# Antibody Fv variants against the signal recognition particle 9 kDa protein

The target was the signal recognition particle 9 kDa protein from Nyssorhynchus.

Target sequence: MVFVKSWEDFEIAAENMYMANPCQCRFTMKYTHARGAVVLKLTDNSKCVQYKTEVLSELKRIEKFSGNLIQMMASRE

Starting Fv (chains marked H: and L:, each numbered sequentially): VH: QVQLVQSGAEVKKPGASVKVSCKAFGYNFRSGGIHWVRQAPGQGLEWVGWIANSNGKTNYAQKFQGRVTMTRDTSISTAYMELSRLRSDDTAVYYCARARGLRNALAIWGQGTMVTVSS VL: DIQMTQSPSSVSASVGDRVTIACRASESIDDDLNWYQQRPGKAPQLLIYAAKRLQSGVPSRFSGSGSGTDFTLTINSLQPEDFATYYCQQDDERPFTFGGGTKLEIK

Predicted complex (target, then binder):
């Protein structure tokens, strides 16, 4: 389980994990209202990478990343 | 190797339509989309639109809305761009391109298709 | 639509020089900025994505910097093959607009 400290590190690690093992990856995004935080998680059968942020200005790029990833997952053959 | 190969040059009269093809090799065609970008002679690059290859969803720049149609045939890994009601200022090289990874940076480009519109 | 403004429109330089090219977005695009090189008669090639990330196979003499609205492409120690036209592009929101280009010419 890996909890990275920057968005850039999460994005790179998540892209690398997905490209290496696309059929096994599972993506979740959780919002905790009480803390105003978003936690992203990408996992496969052996590895996990997470990113947490309370910075609202990051939500746009998080939503953009999440949408692109979900579209890639849905279009696999 | 990963590549995009486009159909050949076209010469058209004003008012006609043109359909350019873009065939993908060396990767899973359904794993992304195809962007179309044009370049008039001596001018810069202009984004025309894109199509998601898996489900056929499209998004066009407003300038081309109503004149451009993008389609694909996943059985032959080919995307198409059709531009109708051609005018002389549609004369350009039309490129297809594929984004890298999970961003929309255009990492793989076709060789370009020259479309000439002249009376 | 987000407007992308490049400067200068052209620059003359010698082999070995250091060149910088500027690109400005009409509104914040975070790091959603790409740089392309286009040699005459060829398709564009991706150099830099996410403002500063070097595309695979691109020489390390190319670098990108900036965030928000102001971005720079830097070429250290120009080589003969670097004389081309350079474009920035935002991929923050559709339409994914390009800058007007910067032609880099041999002095």

All structures and binding outcomes were predicted from computer models of the Fv with its target, and none was measured.

## 1. H:A52S/H:L102F

With H:A52S/H:L102F, predicted binding was about the same as for the starting Fv. In CDR-H3, H:L102 had packed against target E15, F65, L69 and M72. Phenylalanine kept these neighbors and added A14 and Y18, but of two backbone hydrogen bonds, to E15 and N68, only the second remained. In CDR-H2, H:S52 grazed target Q71 where alanine had made no lasting contact, and elsewhere L:K52 gained a salt bridge to target E8. The added contacts brought no net benefit, and the start remained the running best.

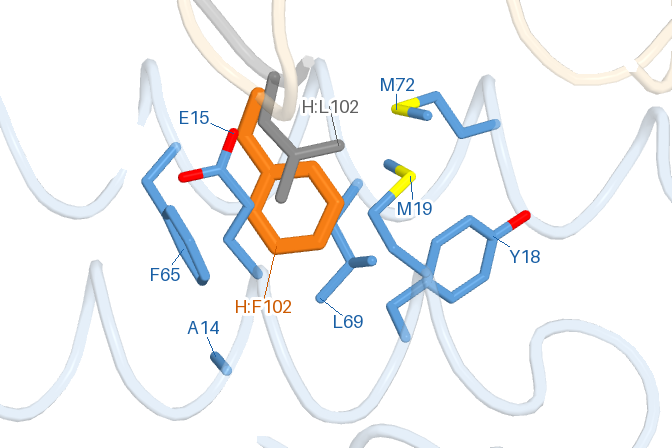
H:L102F beside target E15, Y18, F65, L69 and M72, with the old side chain in gray, the new one in orange and target residues in blue. Only one of the repeated predictions is pictured each time, with dashes for its possible hydrogen bonds; the text follows the consensus of the predictions, so the two can differ.

## 2. H:R30N/L:D92Q

The H:R30N/L:D92Q mutant was expected to bind about as well as the start and was not kept. In CDR-H1, H:R30 had rested against target E77, whereas the shorter asparagine only brushed S75 and R76. In CDR-L3, L:Q92 preserved the backbone hydrogen bond from L:D92 to target K64, plausibly because that bond did not need a particular side chain.

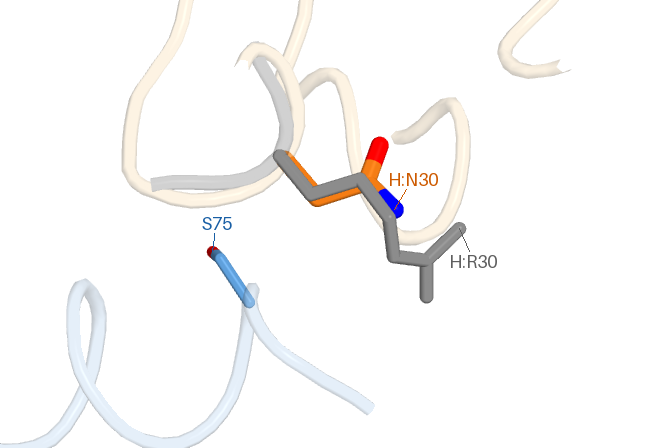
H:R30N near target S75, with the old binder overlaid on the new pose.

## 3. H:W50L

H:W50L made neither a better nor a poorer predicted binder. The CDR-H2 tryptophan had only skimmed target Q71, and leucine had no steady partner on the target. The large ring therefore seemed to contribute little directly, and the running best was unchanged.

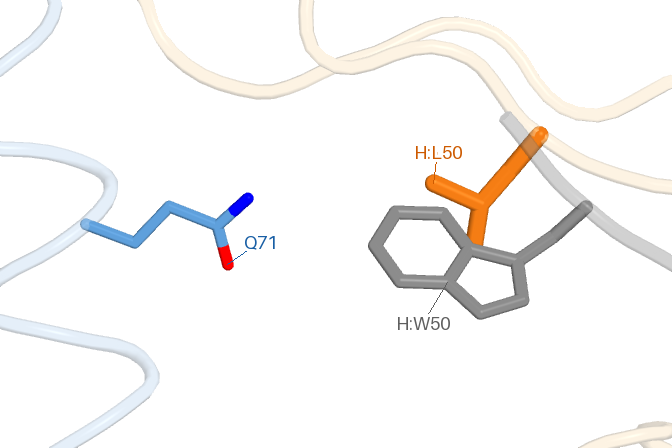
H:W50L with target Q71.

## 4. H:R30Y

Predicted binding stayed roughly level with H:R30Y, which was set aside. The arginine's packing against target E77 disappeared, and tyrosine found no lasting contact in its place. Together with mutant 2, this suggested that the E77 contact was worth little to the starting Fv.

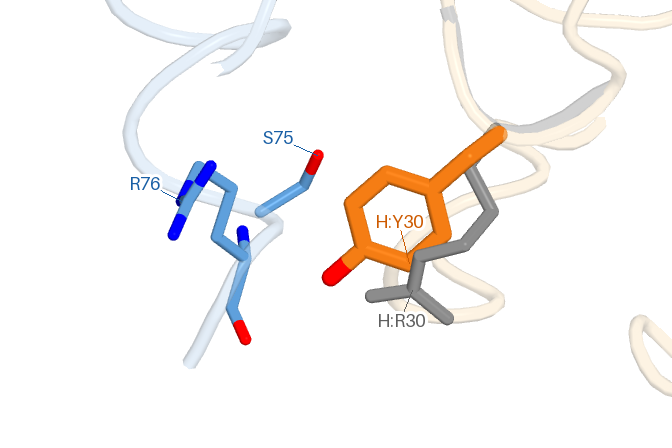
H:R30Y near target S75 and R76, with the old binder superimposed on the new pose.

## 5. H:N28Q

H:N28Q gave a predicted binder comparable to the start. The substitution lengthened a CDR-H1 amide side chain by one methylene group, but neither version engaged the target consistently, which probably explained the lack of effect. It was not carried forward.

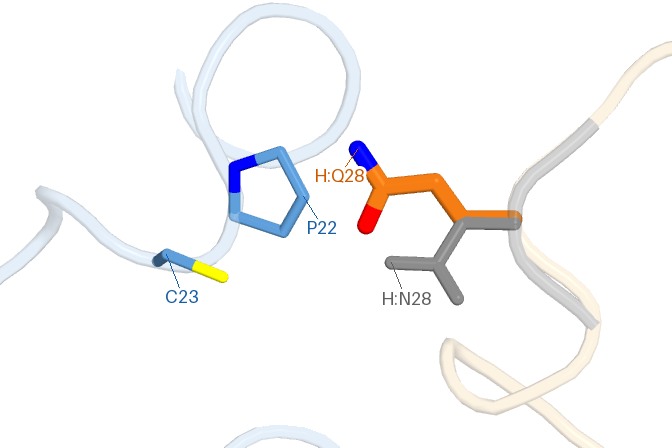
H:N28Q with target P22 and C23, the old binder being placed on the new pose.

## 6. H:A99R

The H:A99R mutant was a better predicted binder and became the running best. Alanine at this CDR-H3 position had made no steady contact with the target. Arginine hydrogen-bonded to target N68, including its backbone, and packed against N68 and M72. H:R103 also gained packing on target E11, while H:R100 lost its salt bridge to target E15.

The gain probably came from reach and chemistry together. Arginine's long aliphatic stem can lie against a helix while its guanidinium group donates several hydrogen bonds.

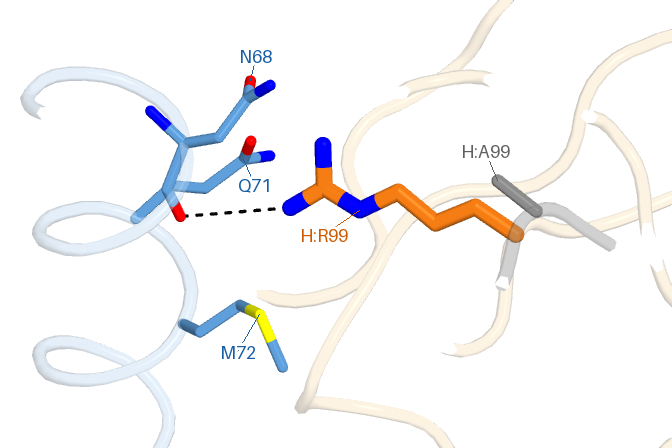
H:A99R with target N68, Q71 and M72.

## 7. H:R99E

H:R99E was expected to be a weaker binder than the running best, so arginine stayed. Glutamate held neither the hydrogen bonds to target N68 nor the packing on N68 and M72, presumably because it is shorter and cannot donate to a backbone carbonyl. Salt bridges formed from H:R100 to target E15 and from L:D30 to target K60, but L:D92 lost its own bridge to K60 and H:R103 stopped packing on E11.

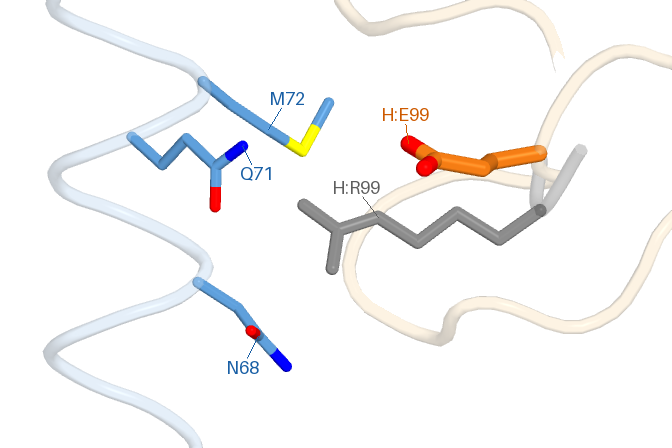
H:R99E beside target N68, Q71 and M72.

## 8. H:L102F

As a single substitution, H:L102F left predicted binding essentially unchanged. Phenylalanine retained leucine's packing on target E15, F65, L69 and M72 and its backbone hydrogen bond to N68, and again extended to A14 and Y18. Meanwhile, H:W50 and H:S54 lost their packing on target Q71 and S75, respectively. This largely hydrophobic patch appeared to accept the ring without rewarding it, and leucine was retained.

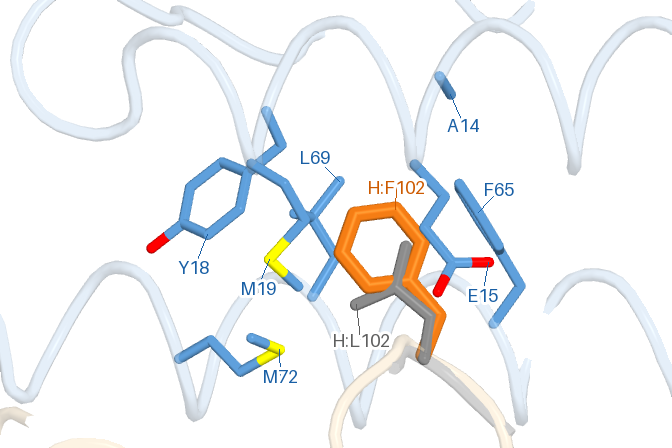
H:L102F among target A14, E15, Y18, F65, L69 and M72.

## 9. H:N104L/L:R53L

H:N104L/L:R53L produced a far poorer predicted binder and was dropped. In the running best, H:N104 in CDR-H3 hydrogen-bonded to target N68, and L:R53 in CDR-L2 formed salt bridges with target E8 and E11. A leucine side chain can do neither job. The mutant could not be placed reliably on the target, so its contacts were unknown, and this pair alone could not show which substitution was responsible.

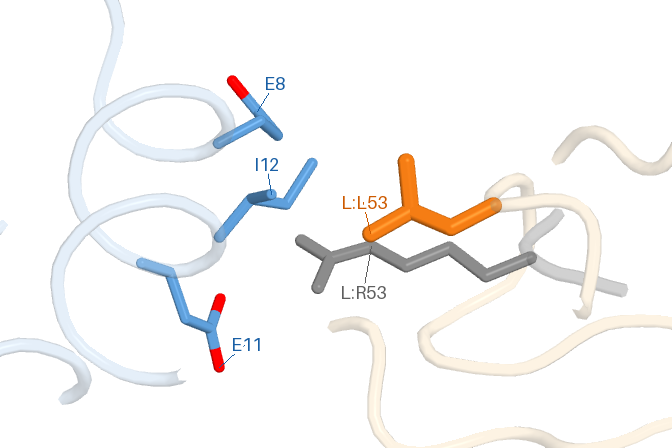
L:R53L with target E8, E11 and I12.

## 10. H:R99Y

With H:R99Y, the Fv was expected to be a weaker binder, and the running best stood. Tyrosine still packed against target M72 but lacked arginine's hydrogen bonds and packing at N68. H:R100 regained its salt bridge to target E15, and H:R103 lost its packing on E11. Bulk against M72 was apparently no replacement for engaging N68.

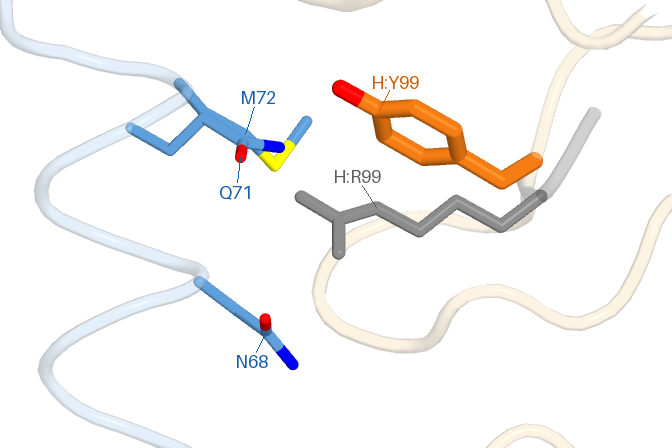
H:R99Y near target N68, Q71 and M72.

## 11. L:R53Y

L:R53Y was a much poorer predicted binder and was not kept. It replaced the arginine that bridged target E8 and E11 with a neutral ring, and no dependable binding pose emerged from which to read new contacts. A positive charge facing these two glutamates seemed important. Losing it could also have been enough to explain mutant 9, leaving the effect of H:N104L unresolved.

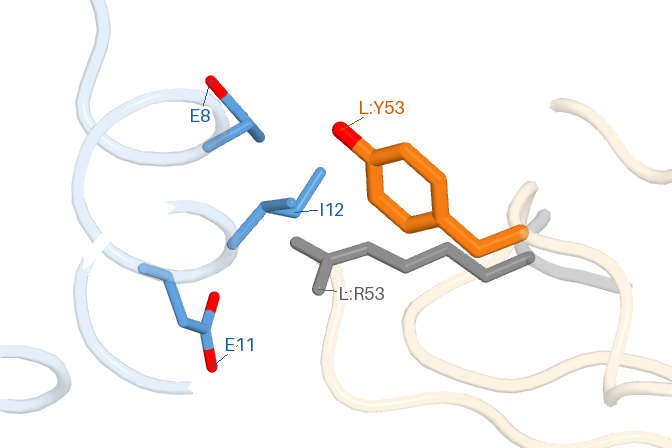
L:R53Y beside target E8, E11 and I12.

## 12. H:G32Y

The H:G32Y mutant was expected to be a stronger binder, and the substitution joined H:A99R in the running best. Glycine in CDR-H1 had offered no steady contact, whereas tyrosine packed against target M72. Aromatic rings pair well with methionine, which may have accounted for part of the gain.

The surroundings changed too. H:S31 gained a hydrogen bond to target S75, and salt bridges formed from H:R100 to target E15 and from L:E93 to target K60. H:W50 and H:S54 lost their packing on Q71 and S75.

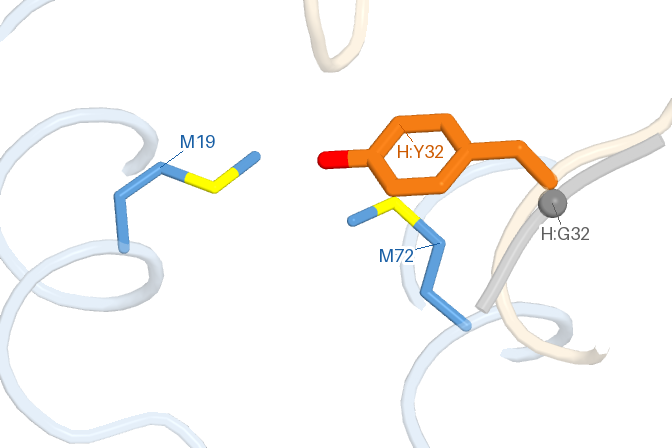
H:G32Y with target M19 and M72.

## 13. H:R99Q

H:R99Q gave a poorer predicted binder than the new running best and was discarded. Arginine had bonded to the backbone of target N68 and packed on N68 and M72, while glutamine made no lasting contact. H:Y32 and H:W50 gained packing on target M19 and Q71, but hydrogen bonds from H:S31 to S75 and from H:N104 to N68 were lost. Glutamine can donate hydrogen bonds, yet its shorter side chain seemed less able to hold N68 in this setting.

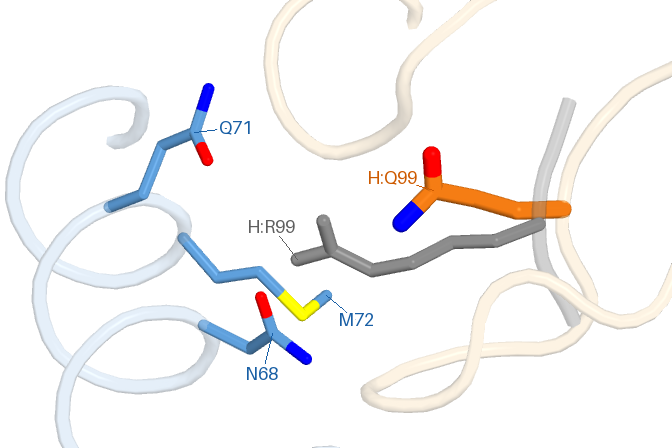
H:R99Q with target N68, Q71 and M72.

## 14. H:R99Y

Repeated with H:Y32 present, H:R99Y was again expected to be a weaker binder, so the running best kept arginine. Tyrosine merely grazed target Q71 and reproduced none of the contacts with N68 or M72. H:W50 gained packing on Q71, and H:L102 lost its backbone hydrogen bond to target E15. In both backgrounds, the rigid ring appeared unable to approach N68 as the flexible arginine did.

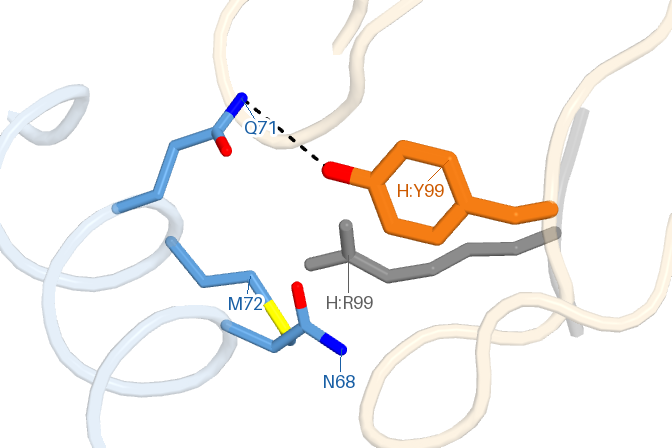
H:R99Y alongside target N68, Q71 and M72.

## 15. H:S54Y/H:R99Q

H:S54Y/H:R99Q was predicted to bind about as well as the running best and did not replace it. In CDR-H2, serine had lightly touched target Q71 and S75, whereas H:Y54 packed on Q71 and A74. H:Q99 lacked arginine's packing but this time hydrogen-bonded to target N68. H:G33 gained a backbone hydrogen bond to Q71, while those from H:S31 to S75 and H:L102 to E15 disappeared, as did the packing of H:Y32 on M72.

Since H:R99Q alone had been unfavorable, H:S54Y probably compensated for it, although the tyrosine was not tested separately.

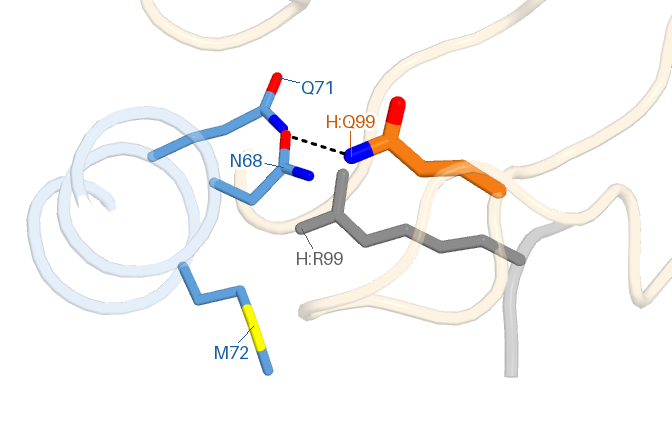
H:R99Q in the double mutant, with target N68, Q71 and M72.

## 16. H:W50Y/H:S54L

H:W50Y/H:S54L made a better predicted binder, and both CDR-H2 substitutions entered the running best. H:Y50 only skimmed target Q71, as tryptophan had, while H:L54 packed against S75, which serine had just brushed. H:R30 also packed on S75 and hydrogen-bonded to its backbone. The losses were the backbone hydrogen bond from H:S31 to S75, the packing of H:L102 on M72 and the salt bridge from L:K52 to E8.

A closer fit around target S75 was a plausible explanation, but neither substitution was isolated, so the credit belonged to the pair.

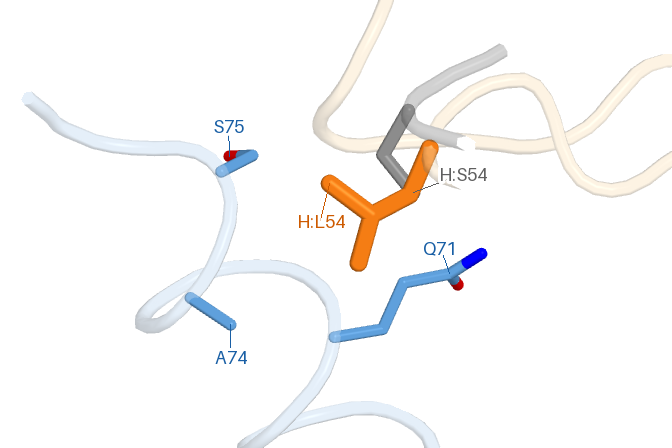
H:S54L with target Q71, A74 and S75.

## The resulting design and the target's preferences

The overall best was mutant 16, carrying H:G32Y/H:W50Y/H:S54L/H:A99R. It was a far better predicted binder than the start, and its interface was modeled with moderate confidence.

Final Fv: VH: QVQLVQSGAEVKKPGASVKVSCKAFGYNFRSYGIHWVRQAPGQGLEWVGYIANLNGKTNYAQKFQGRVTMTRDTSISTAYMELSRLRSDDTAVYYCARRRGLRNALAIWGQGTMVTVSS VL: DIQMTQSPSSVSASVGDRVTIACRASESIDDDLNWYQQRPGKAPQLLIYAAKRLQSGVPSRFSGSGSGTDFTLTINSLQPEDFATYYCQQDDERPFTFGGGTKLEIK

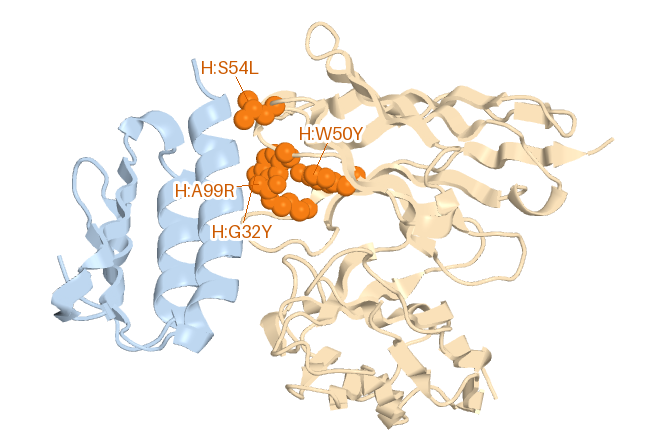
The whole final complex, with the target in pale blue, the binder in pale orange and side chains that differ from the start as orange spheres.

The predictions favored two arginines most clearly: L:R53 against the acidic patch at target E8 and E11, and H:R99 against target N68. They also favored tyrosine at H:32 against target M72, and H:Y50 together with H:L54 near Q71 and S75. At H:102, either leucine or phenylalanine suited the hydrophobic surface around target F65 and L69.

Complementary charges completed the modeled interface, with H:R100 at target E15, H:R103 at E11, L:D32 at K64, and L:D92 at K60 and K64. Their individual value was not established, and glutamine at L:92 was tolerated in one early double mutant.

The predictions argued most strongly against replacing L:R53 with an uncharged, hydrophobic or aromatic residue, and also against alanine, glutamate, tyrosine or uncompensated glutamine at H:99. Changes at H:28 and H:30 in the starting Fv, like extra bulk at H:102, brought no predicted advantage.